Student: An arginine juts from a helix at this site on the Umezawaea anti-sigma regulatory factor, a Ser/Thr protein kinase. How does the nanobody meet it?

The target is: MRTTHRTRVDLDLDLGKHPAPPLAELRLHIRRTLGTLGADLVEDVELLTTELVSNAYDHGLRPLSARLWYPSHTNYVRIEVDDTNTHALPVVGTSRLGTFRGRGLLMVDRLAHQWGTAVRTWGKTIWAEVPYALA

The starting nanobody is: QLQLVESGGGLVQAGGSMRLSCAASGFAFIFWMGWHRQAPGKQRELVAKIRKGFTTYDDSVKGRFTISRDNTKNTVYLQMNSLKVEDTAVYYCAALATPGEPFSTYWGQGTQVTVSS

Folding the sequences together gives this model.
Amino acid sequence: MRTTHRTRVDLDLDLGKHPAPPLAELRLHIRRTLGTLGADLVEDVELLTTELVSNAYDHGLRPLSARLWYPSHTNYVRIEVDDTNTHALPVVGTSRLGTFRGRGLLMVDRLAHQWGTAVRTWGKTIWAEVPYALA
Amino acid sequence: QLQLVESGGGLVQAGGSMRLSCAASGFAFIFWMGWHRQAPGKQRELVAKIRKGFTTYDDSVKGRFTISRDNTKNTVYLQMNSLKVEDTAVYYCAALATPGEPFSTYWGQGTQVTVSS
């Protein structure tokens, strides 16, 4: 059985080692990983990753990790960012009902096809998916 | 099938302005719409795109070009101000869209923009 595409992570960065958001490093890795899929996708993923990672540093208590992967038989890139804060959850799909903390995630809602939050005992994962054109 | 039709290109003096339009027709879910350009001997590059009011611009056109979209007409516009000779290119309307997954990039026929000094 070959299921590694669904579980493979093309980028996995330990945020806990970085006192400030390592955005330059993330941008370099995104460009290396996704460069052949097109500059438009790279820019969108950079923007989404920046918003999600900045949210983890601003509101996440302790940022843990940023992951990126894209299975070759799907046409989506998935970004996941983990932090330890289960209490500061984003308002799904609306900024007018949420806190001021939801403004950056409003931009995620505009850029992503879908996004959401998975709450865990240790914290949360905020994830986003962006479509791209298959060759 | 989705079709994109550009209009508005032509010849303009440096420092001048021009507005491009792109109308989308046909059945598809459109994720984003935008403009690319291709200068002679160069690769096609993104100029600007828009989704849900969020706009993205190439650094070379920021502050000079403005993209907008009229969702009631499914039309995207590119207002180009302070044009430079290096903006000379064929401008292509583009959309990332699908009638059903997967998504594809759809292209217009292109419209020539020539900026004279």

Tutor: That is the target's R110, and the binder's CDR2 residues R51, K52 and F54 gather around it. Binder W32 and K49 face an acidic helix bearing the target's D40, E43 and D44, while binder F31, L96 and F103 lie against the target's P131. Numbering is sequential along each chain, not by an antibody scheme. All structures and binding changes here are computed predictions, not laboratory measurements.

Student: Does the nanobody tolerate F29H/R51Y without loss of affinity?

Tutor: No, predicted affinity drops. Binder F29 rests on the target's H113, and binder R51 hydrogen-bonds to the target backbone at R110 and A112. Tyrosine probably cannot reproduce those bonds, but the mutant has no reliable pose, and either mutation could be responsible.

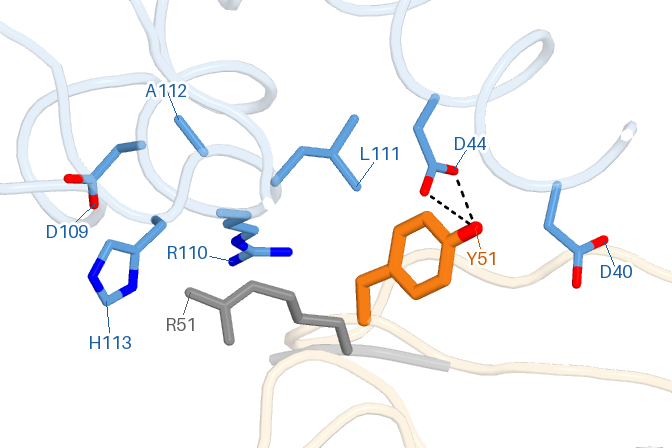
R51Y near target R110 and A112, with the old side chain gray, the new one orange and target residues blue. Throughout, dashed lines are the polar contacts of just the one model drawn; some don't hold up in repeat predictions, and the text doesn't count them.

Student: Is W32K/K49R/G53D a poorer binder than the starting design?

Tutor: No, it is predicted to bind far better, and becomes the working design. Binder position 32 trades packing on target D40 for a salt bridge to D44. Binder R49 bridges target D40 and E43, where lysine bridged D44, and the new D53 pairs with target R110, which glycine only grazed. Matching charges on both helices plausibly helps, though no single mutation can take the credit.

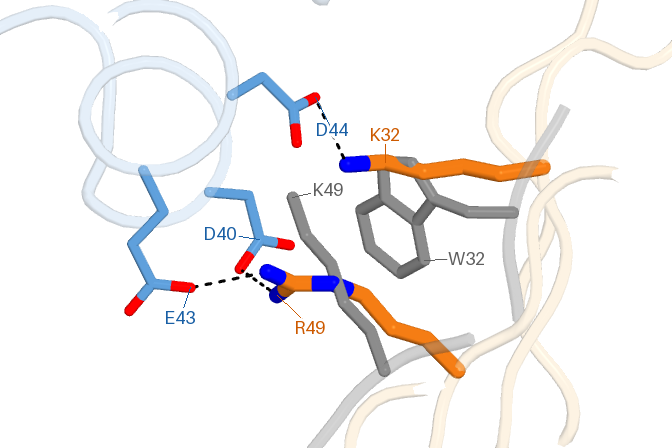
K49R and W32K beside target D40, E43 and D44.

Student: Suppose R49K/L96H is introduced. What happens to binding?

Tutor: It is expected to weaken. Binder K49 bridges target D44 as well as D40 and E43, while binder H96 keeps leucine's contact with target P131 and hydrogen-bonds to the backbone of A133. These contacts look favorable and do not explain the loss.

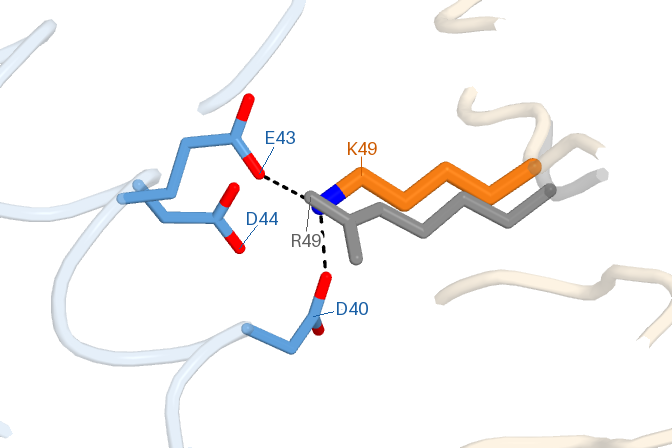
R49K with target D40, E43 and D44.

Student: Is T56S/T105R tolerated?

Tutor: Yes, and modelled affinity even improves, so both mutations join the working design. Binder S56 hydrogen-bonds to target E43, where threonine had no lasting contact. Binder T105 only brushed target A133, but arginine there forms a salt bridge with D40, while binder R49 shifts its bridges to target E43 and D44. The pair seems to engage the acidic helix more fully.

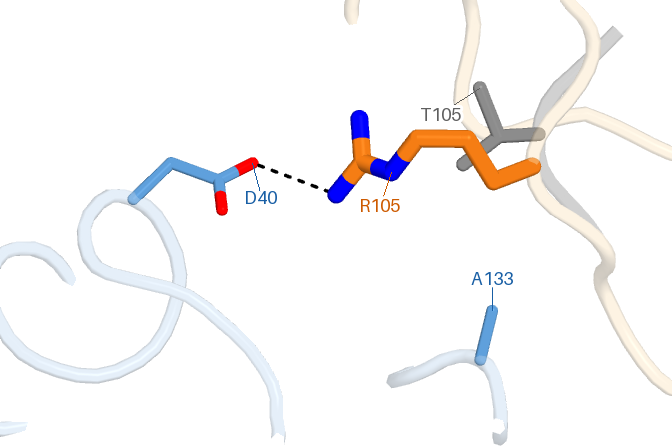
T105R with target D40 and A133.

Student: Is L96H/E101V a poorer binder than this working design?

Tutor: Yes, far poorer by prediction, and it cannot be placed with confidence. Binder L96 lies against target P131, Y132 and A133, and binder E101 hydrogen-bonds to target Y76. Histidine may be too polar for that patch, and valine's side chain cannot make the bond.

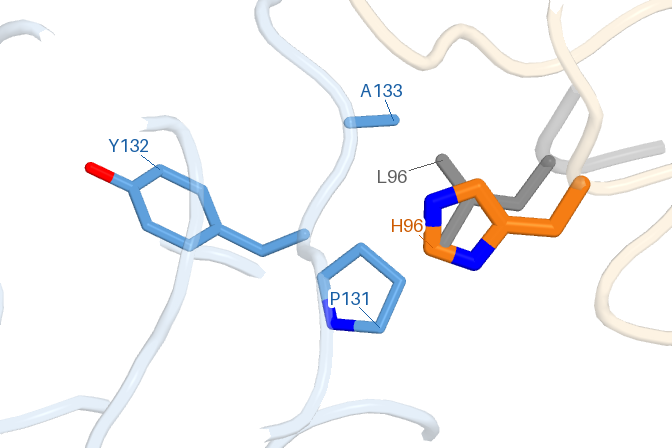
L96H beside target P131, Y132 and A133.

Student: What would F29Y/R105V do?

Tutor: Predicted binding would weaken. Binder Y29 rests on target H113 just as phenylalanine does, but binder V105 gives up the salt bridge to target D40 and only skims A133. The lost charge pair is the likelier cause.

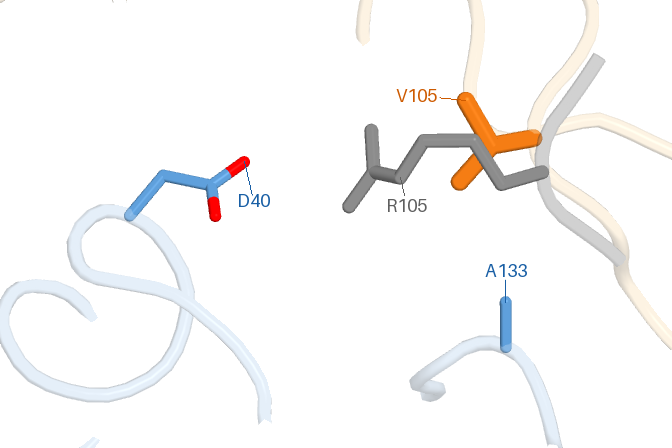
R105V with target D40 and A133.

Student: Can the binder take K32R/L96D without losing affinity?

Tutor: No, computed affinity falls sharply. Binder R32 keeps lysine's bridge to target D44 but loses the one to D40. Binder D96 abandons target P131 and Y132, probably because a short, charged side chain suits that nonpolar surface badly. Hydrogen bonds to target E43 and Y76 also disappear.

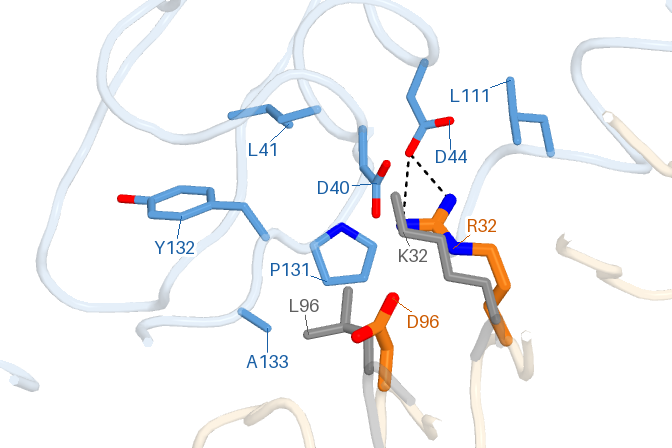
K32R and L96D with target D40, D44, P131, Y132 and A133.

Student: Does F103L/R105G bind less well than the working design?

Tutor: Yes, much less well in the prediction, with no dependable pose. Binder F103 lays its ring against target H113 and P131, which leucine may cover less well, and glycine at 105 has no side chain to reach target D40.

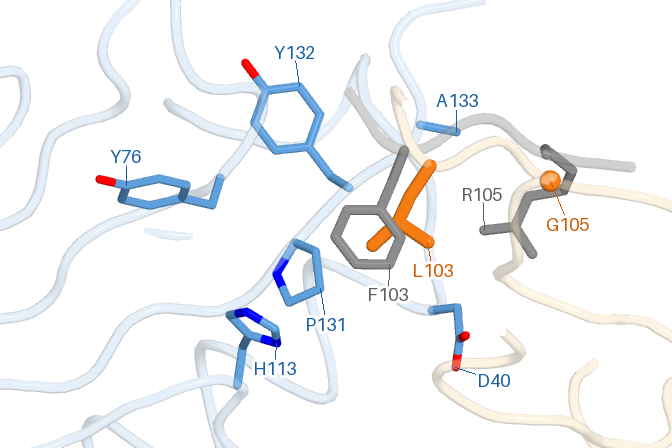
F103L and R105G with target D40, H113 and P131.

Student: Suppose the mutations are D53Y/F54W. What then?

Tutor: Binding is expected to decline. Binder D53 holds target R110 through a salt bridge and a backbone hydrogen bond, whereas tyrosine hardly meets it. Binder W54 still covers target L47, M107 and L111 but loses phenylalanine's contact with R110. Both mutations loosen the hold on that arginine, which may explain the result.

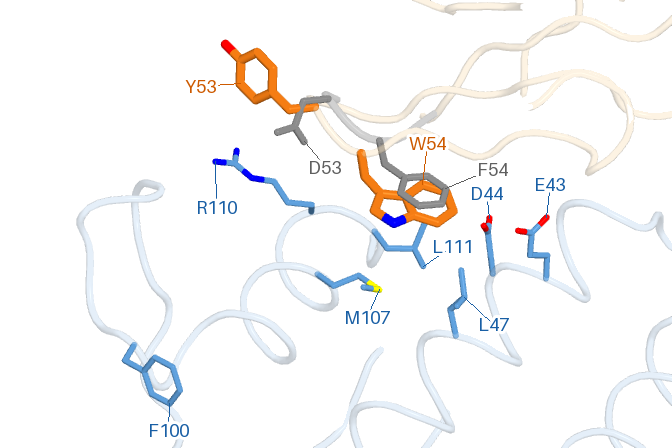
F54W and D53Y with target L47, M107, R110 and L111.

Student: Is affinity preserved with R49G/E101R?

Tutor: No, the predicted loss is large. Binder R49 bridges target E43 and D44 and hydrogen-bonds to the backbone of D40, and glycine replaces none of this. Binder R101 scarcely reaches target Y76, glutamate's hydrogen-bond partner. Two separate parts of the interface thus lose contacts together.

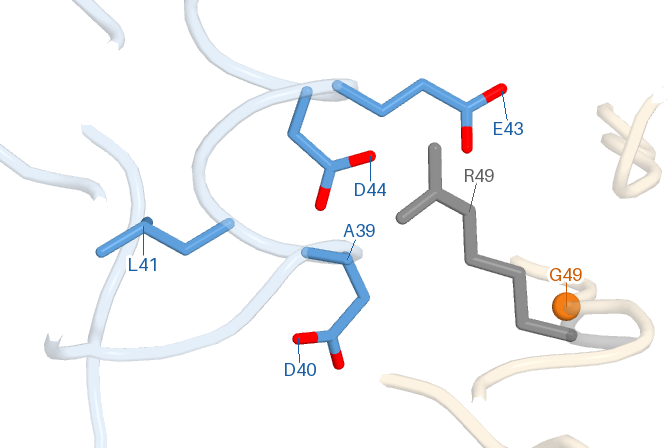
R49G with target D40, E43 and D44.

Student: Is F54L/F103I a poorer binder?

Tutor: Yes, it is modelled as far poorer. Binder L54 no longer reaches target L47, and binder I103 keeps target P131 but loses H113. The bridge from binder R105 to target D40 goes too. These smaller side chains are still hydrophobic, so the reach of the rings may be what matters.

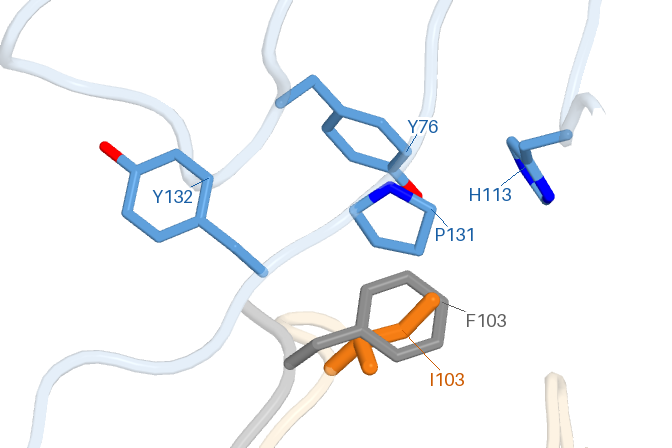
F103I with target Y76, H113 and P131.

Student: What would happen with K32L/R49W?

Tutor: Predicted binding would weaken greatly. Binder K32 bridges target D40 and D44, and binder R49 bridges target E43 and D44. The mutant has no trustworthy pose, but hydrophobic replacements would presumably leave those acids short of partners.

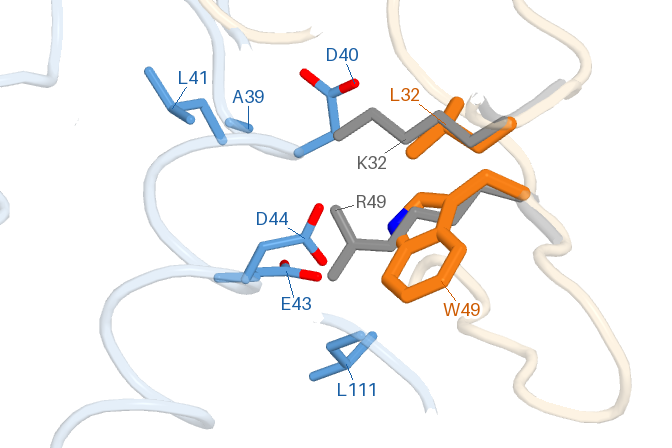
R49W and K32L laid onto the working design's pose, near target D40, E43 and D44.

Student: Is E101L/R105T tolerated?

Tutor: No, computed affinity is lower. Binder L101 loses glutamate's hydrogen bond to target Y76, and binder T105 loses arginine's bridge to target D40. Neither gains a firm contact in exchange, and their separate costs are unknown.

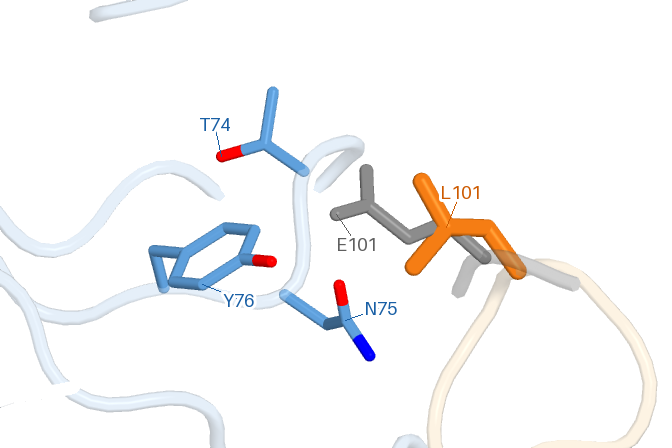
E101L beside target T74, N75 and Y76.

Student: Is F31A/D53Q a weaker binder than the working design?

Tutor: Yes, it is predicted to be much weaker. Binder F31 spans target H113, V130 and P131, a surface alanine leaves almost bare. Binder Q53 keeps the backbone hydrogen bond to target R110 but lacks the charge for a salt bridge. Binder R51 also loses its bonds to the target backbone at R110 and A112, suggesting that the disturbance spreads.

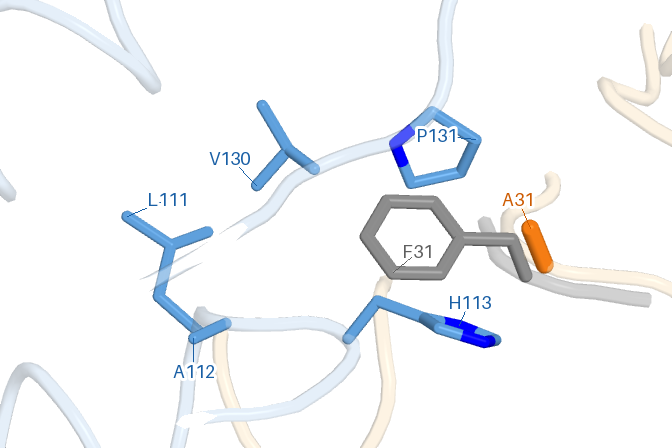
F31A with target H113, V130 and P131.

Student: Suppose R49I/D53S/R105W goes in. How does binding respond?

Tutor: It is expected to fall steeply, and no convincing pose emerges. The mutations remove the binder charges that pair with target E43 and D44, with R110 and with D40, respectively. That probably undoes much of the electrostatic match on both helices.

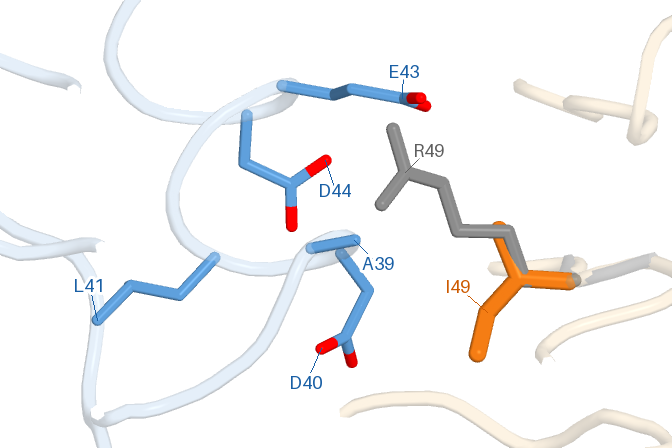
R49I laid onto the working design's pose, near target D40, E43 and D44.

Student: Does affinity hold with K52V/F54Y?

Tutor: No, predicted affinity drops a long way, and the binder's placement is uncertain. Binder K52 hydrogen-bonds to the backbone of target D109, which valine's side chain cannot do. Binder F54 sits among target L47, M107 and L111, where tyrosine's hydroxyl might be buried without a partner.

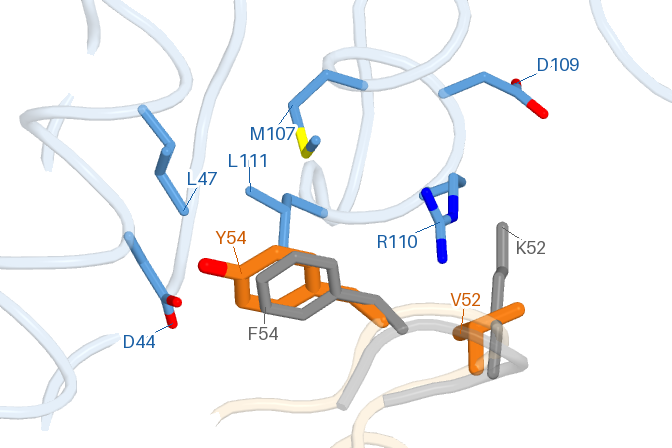
F54Y and K52V laid onto the working design's pose, near target L47, M107, D109 and L111.

Student: Is R49K/R51K/F54I a poorer binder?

Tutor: Yes, far poorer as modelled. Binder K49 bridges target D40 and E43 but misses D44. Binder R51 bonds to the target backbone at R110, L111 and A112, while lysine keeps only the bond to R110, and binder I54 loses target L47. The charges are unchanged, so shape and arginine's broad fan of hydrogen-bond donors may count.

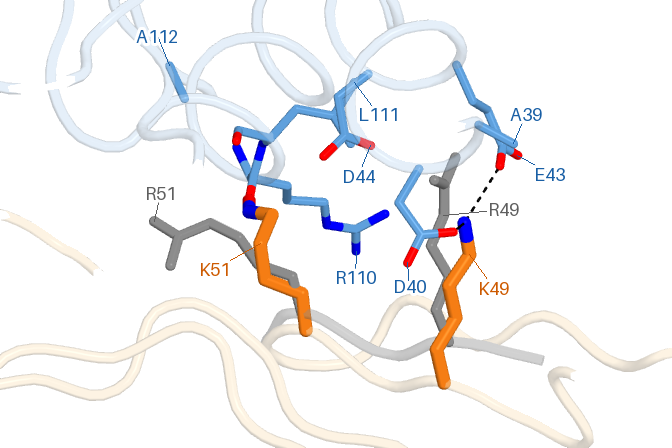
R49K and R51K with target D40, E43, D44, R110, L111 and A112.

Student: What would K32S/P99S do to binding?

Tutor: It is predicted to improve, and both mutations are kept. Binder S32 gives up lysine's bridges to target D40 and D44, while position 99 makes no stable contact as proline or serine. Binder P102 now rests on target N75, but the contacts do not really explain the gain. The bridges from position 32 appear dispensable here, perhaps because binder R49 and R105 already serve those acids.

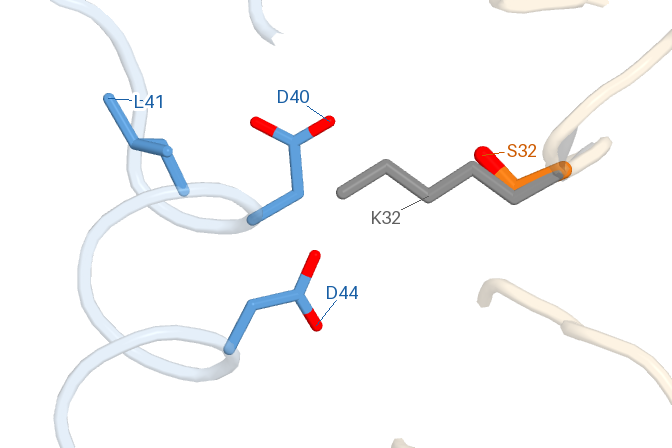
K32S with target D40, L41 and D44.

Student: Which design comes out best overall?

Tutor: This one, carrying W32S/K49R/G53D/T56S/P99S/T105R. It is predicted to bind far better than the starting nanobody, with a confidently modelled interface.

Its sequence is: QLQLVESGGGLVQAGGSMRLSCAASGFAFIFSMGWHRQAPGKQRELVARIRKDFTSYDDSVKGRFTISRDNTKNTVYLQMNSLKVEDTAVYYCAALATSGEPFSRYWGQGTQVTVSS

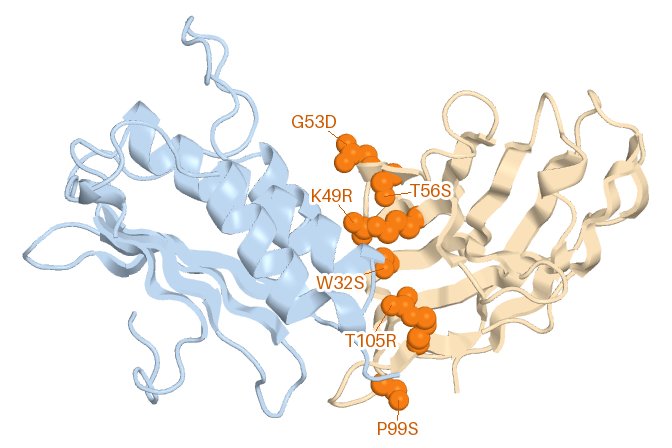
The final complex, with the target pale blue, the binder pale orange and side chains that differ from the start as orange spheres.

Student: So what does this target want from a binder?

Tutor: The predictions favor matched charges on both helices. On the acidic one, that means binder arginines at 49 and 105 facing target D40, E43 and D44, with serine at 56 hydrogen-bonding alongside. On the other, it means binder aspartate at 53 against target R110, while binder R51 and K52 bond to the neighboring backbone.

They also favor binder phenylalanine at 54 on target L47, M107 and L111, and binder F31, L96 and F103 as nonpolar cover around target P131. Binder E101 supplies a hydrogen bond to target Y76, and a small serine suffices at binder position 32, at least together with S99.

The predictions argue against shrinking those rings, putting polar side chains at binder position 96, removing the charges at 49, 53 or 105, or assuming lysine can replace arginine. Since every mutant combines mutations, each preference for a single position remains an inference.